# Antibody Fv design against a DUF1064 domain-containing protein

Target sequence: MRANTLLALGRLKPGQMNKTETAYRDHLRALKAAGEVLDFRFEAITLKLAQDLRYTPDFFVLKPDGSIEFHEVKGSRAIFRDDAKAKCKMCAQLNQWATLIVVYPRRKKDGGGWEYETFEPSNLW

Starting Fv, numbered sequentially along each chain: VH: EVQLVESGGGLIQPGGSLRLSCAASGLTISDYYMHWVRQAPGKGLEWVSVLDDDGDTYYADSVKGRFTISRNNSKNTLYLQMNSLRAEDTAIYYCARDVSISFDSWGQGTLVTVSS VL: DIQMTQSPSSVSASVGDRVTITCRASQGIAFLLAWYQQKPGKAPQLLIYAANTLQSGVPPRFSGSGSGTDFTLTITSLQPEDFASYYCQQSYGRYPWTFGGGTKVEIK

This is the structural model for those sequences.
């Protein structure tokens, strides 16, 4: 099986981050300053998952070892619905050259910070 | 309309210094990754340096320690300070805007000639 | 550093011909490859980014394909204005970003 279908965003106007994405961007800036992230970009790439189905991960993240991650920020697990999960699973299966990670803010009463869920490709065949 | 205009090139002796400018209009340079790319006469393209939107800088090994990329946001202008120039630095220098991890806008270039 | 090997170094072709230019990366770069056109005395102009996505305003006779290490730029019906040099460029995360050596397309 080959995952060769690719669509990147062309001449996109600068996008606006919501408050959760802005908080995560600030977290990534701190990680970059600490050397734990080499670079990151907001909405850098749109990926074609199927005919008429596209997905733009929130963040493209370059790790110090040269590996690439896509980070998808969600306000809570409750709003991460089945259709968004399906896109993330398809993205992880079709783009195995990168790692797809979904990120949730942890409530302040639970210690704050961020919670991570990695979407692994499946060996279904 | 996006426009990038380089200036400050010229003839200089080895060991000399020059400062290149790239004046931008139709874009706010601090919103983008901005790069310098050079092309020796009759040769291909060589990446030189980048200034990211957070102010971090990166350089090609061939220029590291001698060149400094910077910007002045109030003038909407990108700079390349070139010190300890060598004959192999002779090239047309372009500034370029980085969008979608590619160079979507380029200036016309400014020629730097380093010879004795 | 990632080396980009571009071939052929030049090609002579007639108006209406199909021209194919190849670019090989020394390691996998996924789809993070761009193609530029440079006419004599002019700055480069972006043709294709992300291996296969046409820049706005680029004629549809240009197309890009490939992923990983092997990439192709195709002009399906060469026009007189396509006389130029063409460069591939990888942007696979780490600097430096590097260019292929270029391909000069000459009209026969």
């Amino acid at each position: 099986m080959r995952a060769n279908t690719l669509l990147a965003l062309g001449r996109l106007k600068p996008g606006q981050m919501n408050k959760t994405e802005t908080a995560y961007r600030d977290h990534l800036r701190a990680l970059k300053a600490a050397g734990e992230v080499l670079d990151f970009r907001f909405e850098a790439i749109t990926l074609k998952l199927a005919q008429d189905l596209r997905y733009t991960p929130d963040f493209f993240v370059l790790k110090p070892d040269g590996s690439i991650e896509f980070h998808e920020v969600k306000g809570s697990r409750a709003i991460f619905r089945d259709d968004a999960k399906a896109k993330c699973k398809m993205c992880a299966q079709l783009n195995q050259w990168a790692t797809l990670i979904v990120v949730y803010p942890r409530r302040k009463k639970d210690g704050g910070g961020w919670e991570y869920e990695t979407f692994e490709p499946s060996n279904l065949w | 309309e996006v426009q990038l205009v380089e200036s400050g090139g010229g003839l200089i002796q080895p060991g000399g210094s020059l400062r290149l400018s790239c004046a931008a209009s139709g874009l706010t340079i601090s919103d983008y990754y901005m790069h310098w790319v050079r092309q020796a006469p009759g040769k291909g393209l060589e990446w030189v340096s980048v200034l990211d939107d957070d102010g971090d800088t990166y350089y090609a090994d061939s220029v590291k320690g001698r060149f400094t990329i910077s910007r002045n946001n109030s003038k909407n202008t990108l700079y390349l300070q070139m010190n300890s120039l060598r004959a192999e630095d002779t090239a047309i220098y372009y500034c370029a805007r980085d969008v979608s991890i590619s160079f979507d806008s380029w200036g016309q270039g400014t020629l730097v000639t380093v010879s004795s | 550093d990632i080396q980009m090997t571009q071939s052929p170094s030049s090609v002579s072709a007639s108006v209406g011909d199909r021209v194919t230019i190849t670019c090989r990366a020394s390691q996998g770069i996924a789809f993070l490859l761009a193609w530029y056109q440079q006419k004599p005395g002019k700055a480069p102009q972006l043709l294709i980014y992300a291996a296969n996505t046409l820049q706005s305003g680029v004629p549809p006779r240009f197309s890009g394909s490939g992923s990983g290490t092997d990439f192709t730029l195709t002009i399906t019906s060469l026009q007189p204005e396509d006389f130029a040099s063409y460069y591939c460029q990888q942007s696979y995360g780490r600097y430096p970003w590097t260019f292929g050596g270029g391909t000069k397309v000459e009209i026969k």

All structures and binding changes here are a computational model's predictions, not experimental observations.

## The light-chain loops and CDR-H3

The first mutant, light-chain N52S/S56Q/Y95D, comes out behind the starting design in the prediction. Light-chain N52 and S56 have no lasting contact with the target, while Y95 grazes target D39 and R41. An aspartate there might be repelled by D39, but the model cannot place this mutant reliably, so the cause is uncertain.

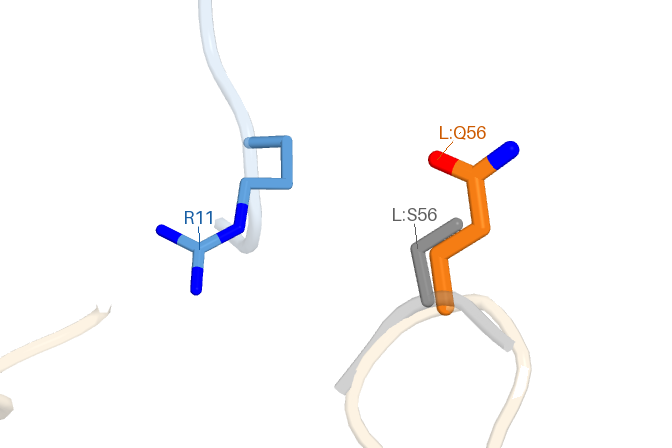
Light-chain S56Q overlaid on the earlier pose near target R11, with the old side chain gray, the new one orange and target residues blue. These views use one predicted model apiece and draw its polar contacts as dashes; only those that persist from model to model count as bonds in the text.

Light-chain Q55H/G93S/R94E is less likely to bind, by the model. Beforehand, light-chain Q55 hydrogen-bonds to target R11, G93 brushes target L62, and R94 hydrogen-bonds to the backbone of target P64. The new pose is unresolved, although glutamate's inability to donate arginine's hydrogen bond may contribute.

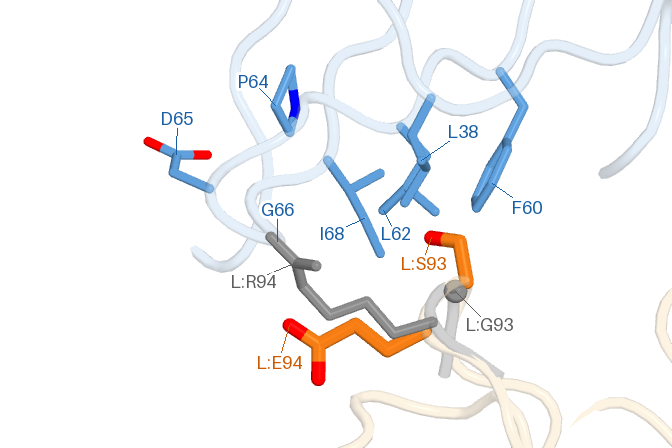
Light-chain R94E/G93S overlaid on the earlier pose, near target L62, P64 and D65.

Heavy-chain S100M with light-chain W97D falls far behind in the prediction. The original serine hydrogen-bonds to the backbone of target G10, and the tryptophan skims target R41. No dependable pose emerges. Methionine may crowd the serine's site, or losing the tryptophan may unsettle the antibody's own loops.

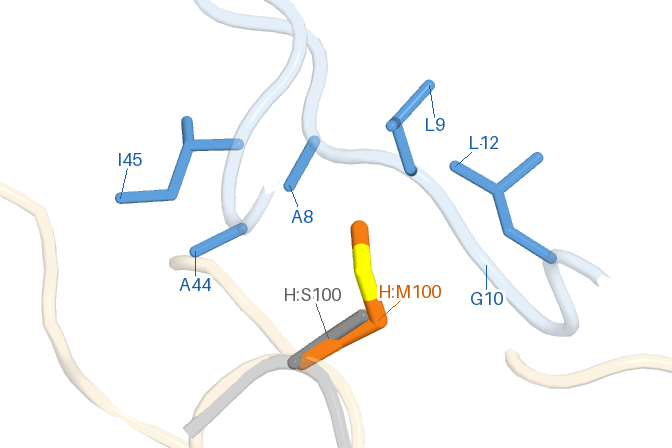
Heavy-chain S100M overlaid on the earlier pose, near target G10, L12 and A44.

## CDR-H2, CDR-H3 and the surface from target K32 to F60

Heavy-chain D56F/D104E comes out about level in the prediction, so the starting design stays. Position 56 trades a salt bridge with target K32 for nonpolar contact with K32 and A33, and heavy-chain Y58 gains a hydrogen bond to the backbone of target L38. Heavy-chain position 104 loses a faint contact with target R11. The gains and losses may cancel.

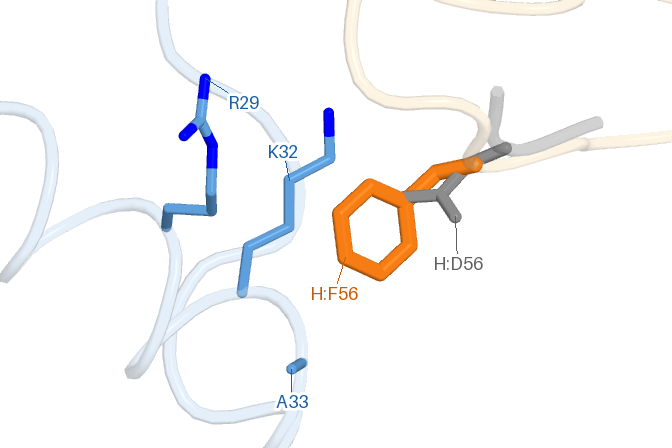
Heavy-chain D56F beside target R29, K32 and A33.

Heavy-chain I101F with light-chain Q55H is more likely to bind, by the model. The isoleucine rests against target I45 and F60; phenylalanine keeps both and also reaches R41 and A44. Heavy-chain V99 gains contact with target L12, while light-chain H55 lets go of target R11 and light-chain Y49 no longer lies against target G10. The larger ring probably covers this mostly hydrophobic patch better, though neither mutation is tested alone. Both enter the best design so far.

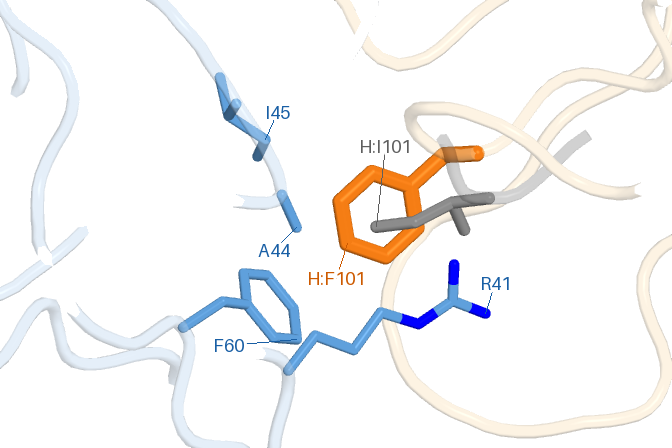
Heavy-chain I101F with target R41, A44, I45 and F60.

## CDR-H1 and the surrounding loops

With heavy-chain Y33F/S100G, the design comes out far behind in the prediction. Y33 lies against target D39 and R41 and hydrogen-bonds to D39 and the F40 backbone; phenylalanine retains only the R41 contact. Heavy-chain S100, now hydrogen-bonded to the backbone of target A44, becomes a glycine with only glancing contacts. Either loss could matter.

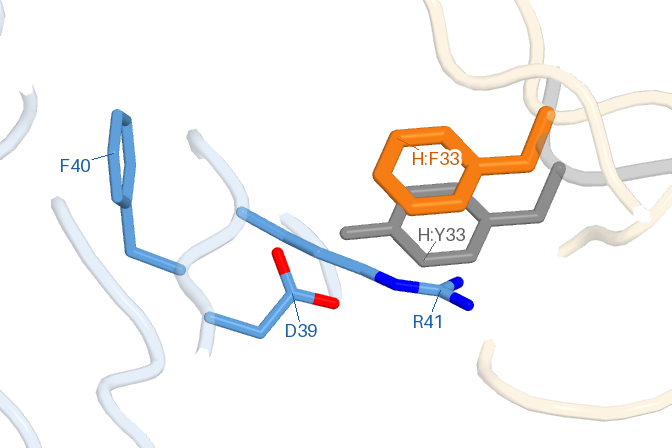
Heavy-chain Y33F facing target D39, F40 and R41.

Light-chain A50G/G93L is far less likely to bind, by the model. In the best design so far, A50 has no persistent target contact and G93 only brushes target L62. Those sparse contacts do not explain the drop, and the mutant has no reliable pose to inspect.

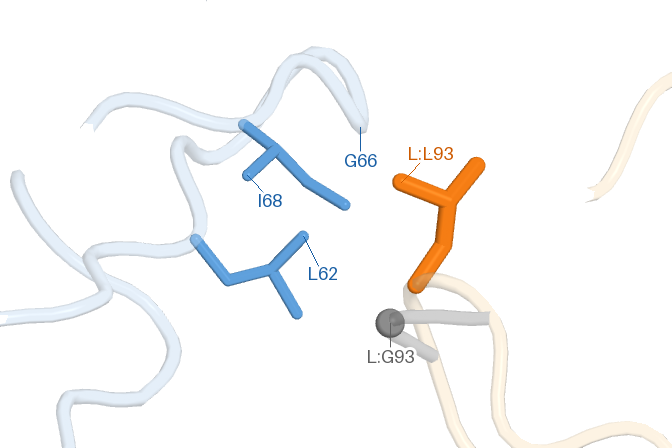
Light-chain G93L overlaid on the earlier pose, near target L62, G66 and I68.

Heavy-chain Y33T with light-chain A50S also lands far behind in the prediction. The model finds no convincing placement. Threonine is probably too short to replace the tyrosine ring along target D39 to R41, although the serine, replacing an alanine without steady contacts, cannot be ruled out.

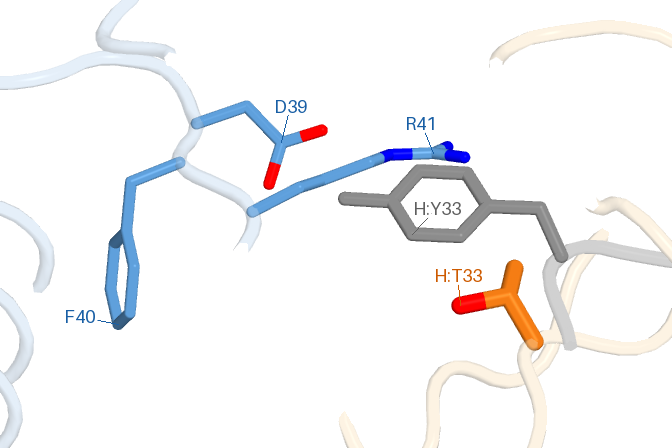
Heavy-chain Y33T with target D39, F40 and R41.

Heavy-chain Y33W/D54L comes out ahead in the prediction and becomes the best design so far. W33 gives up tyrosine's hydrogen bonds but stays against target R41, where a broad aromatic ring can suit arginine's flat, charged group. Heavy-chain position 54 exchanges a salt bridge with target R29 for packing against R25, R29 and F40, plus a backbone hydrogen bond to R29. Leucine plausibly fits the phenyl ring and the arginines' nonpolar stems.

Elsewhere, heavy-chain D52 and D56 release target K32, and D56 pairs with target R29. Light-chain Y92 gains target L62 and G66, while light-chain A30 leaves target W97. The two mutations' contributions cannot be separated.

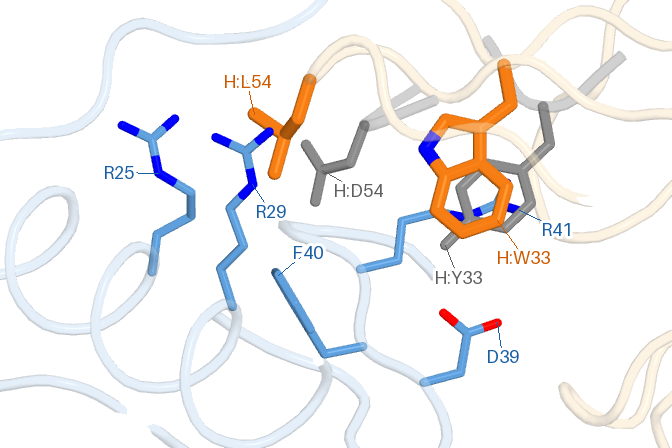
Heavy-chain Y33W/D54L with target R25, R29, F40 and R41.

## Heavy-chain position 54 and the CDR-H3 tip

Heavy-chain L54W/S100Y makes binding far less likely, by the model. Tryptophan meets target M17 and R25 but abandons leucine's contacts with R29 and F40. Tyrosine lies against target G10, R11 and A44, hydrogen-bonding to the backbone of R11 instead of A44. Both side chains may be too bulky to sit where their predecessors do.

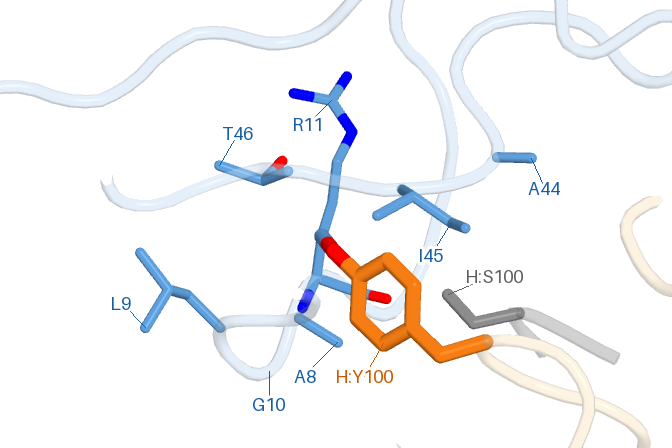
Heavy-chain S100Y among target G10, R11 and A44.

Heavy-chain W33Y/L54D/F101L comes out behind in the prediction. The two reversions restore the hydrogen bonds to target D39 and F40 and position 54's salt bridge with target R29. The pose moves, the salt bridges to target K32 return, and light-chain Y92 loses contact with target L62. Heavy-chain L101 keeps target R41 and F60 but misses A44 and I45. The recovered polar contacts apparently do not make up for the lost packing.

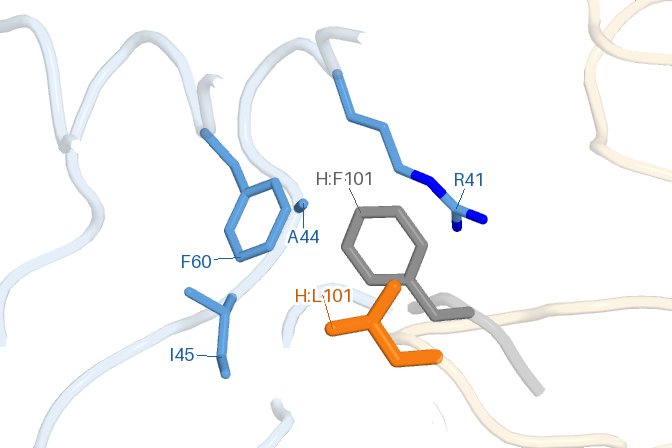
Heavy-chain F101L with target R41, A44, I45 and F60.

Combining heavy-chain L54F/Y58F with light-chain T53A leaves the design less likely to bind, by the model. Heavy-chain F54 still covers target R25, R29 and F40 but lacks the backbone hydrogen bond, and F58 loses tyrosine's hydrogen bond and packing with target K32. Light-chain A53 and F31 pick up target A8 and I68, respectively, while light-chain Y92 loses a hydrogen bond to the target G66 backbone. Here the added packing seems insufficient compensation.

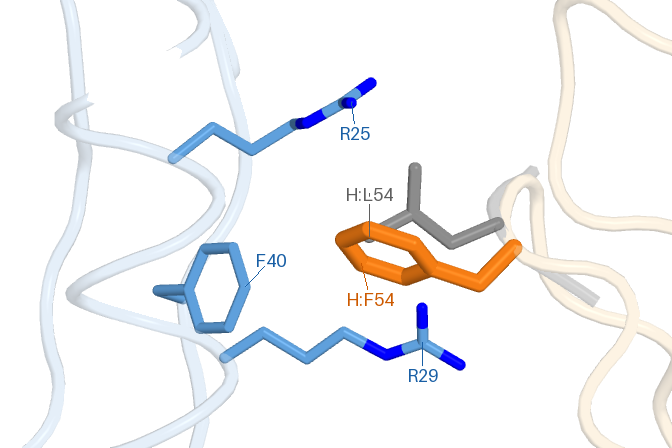
Heavy-chain L54F against target R25, R29 and F40.

## CDR-H1 and the interface rim

Heavy-chain D31Y/S100G with light-chain G93S trails the best design so far in the prediction. Heavy-chain position 31 remains marginal, near target P14, and light-chain S93 loses glycine's faint contacts. The clearest change is the missing hydrogen bond from heavy-chain S100 to target A44. Both mutants carrying S100G fall behind, which suggests, without proving, that the serine matters.

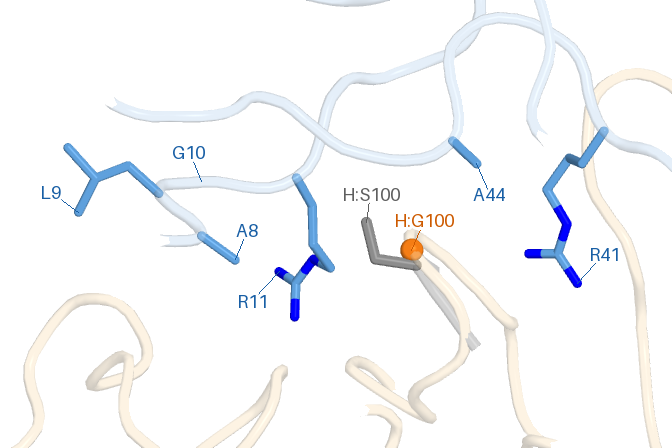
Heavy-chain S100G near target R11, R41 and A44.

Heavy-chain Y32K/Y58R with light-chain T53N is more likely to bind, by the model, and all three mutations are kept. Heavy-chain position 32 loses its hydrogen bond to the target L12 backbone, while position 58 switches from target K32 to a hydrogen bond with the target L38 backbone. Light-chain N53, like the threonine, only skims target L7.

The antibody also repositions. Heavy-chain D52 regains its salt bridge with target K32, though close to the like charge of target D39, and heavy-chain D56 moves from target R29 to K32. Heavy-chain L54 loses target R25, and light-chain L32 loses target F60. Arginine's long reach may favor this arrangement, but no mutation is isolated.

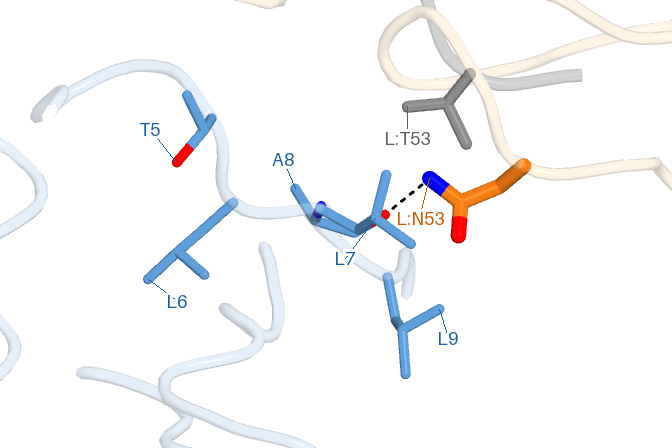
Light-chain T53N beside target L6, L7 and A8.

Heavy-chain W33E with light-chain L32Q comes out far behind in the prediction. The tryptophan now lies across target D39 and R41, whereas the leucine just reaches target I45. The new pose is uncertain, but glutamate removes the aromatic surface and may be repelled by target D39.

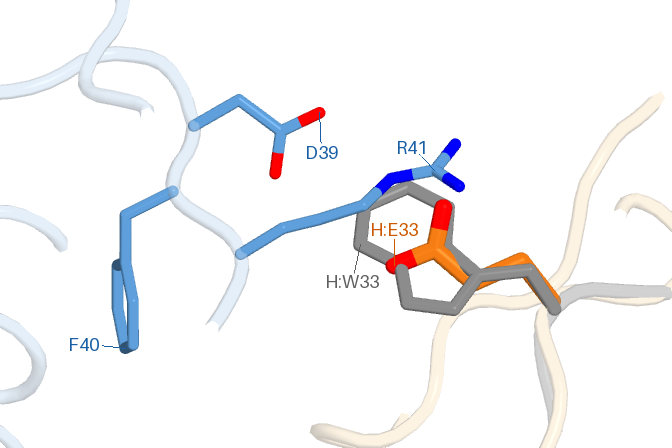
Heavy-chain W33E overlaid on the earlier pose, with target D39, F40 and R41.

## The whole interface

The best design overall carries heavy-chain Y32K/Y33W/D54L/Y58R/I101F and light-chain T53N/Q55H. It comes out far ahead of the start in the prediction, with a confidently modelled interface.

Final sequence: VH: EVQLVESGGGLIQPGGSLRLSCAASGLTISDKWMHWVRQAPGKGLEWVSVLDDLGDTRYADSVKGRFTISRNNSKNTLYLQMNSLRAEDTAIYYCARDVSFSFDSWGQGTLVTVSS VL: DIQMTQSPSSVSASVGDRVTITCRASQGIAFLLAWYQQKPGKAPQLLIYAANNLHSGVPPRFSGSGSGTDFTLTITSLQPEDFASYYCQQSYGRYPWTFGGGTKVEIK

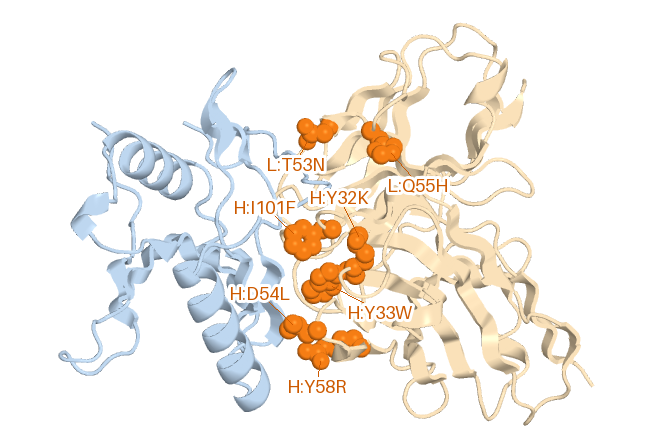
The final complex, with the target pale blue, the binder pale orange and side chains that differ from the start as orange spheres.

The predictions favor aromatic rings around target R41: tryptophan at heavy-chain 33, and phenylalanine at heavy-chain 101, which also covers target A44, I45 and F60. They favor leucine at heavy-chain 54 against target R29 and F40, and hydrogen bonds to the target backbone from a small serine at heavy-chain 100 and a long arginine at 58. These preferences are inferred from combined mutations.

Around that core, acidic heavy-chain D52 and D56 pair with target K32, and heavy-chain D98 with target R41. Light-chain A30, F31 and Y92 supply nonpolar surface for target I45, L47, I68 and W97, while light-chain R94 bonds to the target P64 backbone.

The predictions argue against short or acidic residues at heavy-chain 33, aromatic ones at 54, glycine or bulky ones at 100, and new acidic residues in CDR-L3.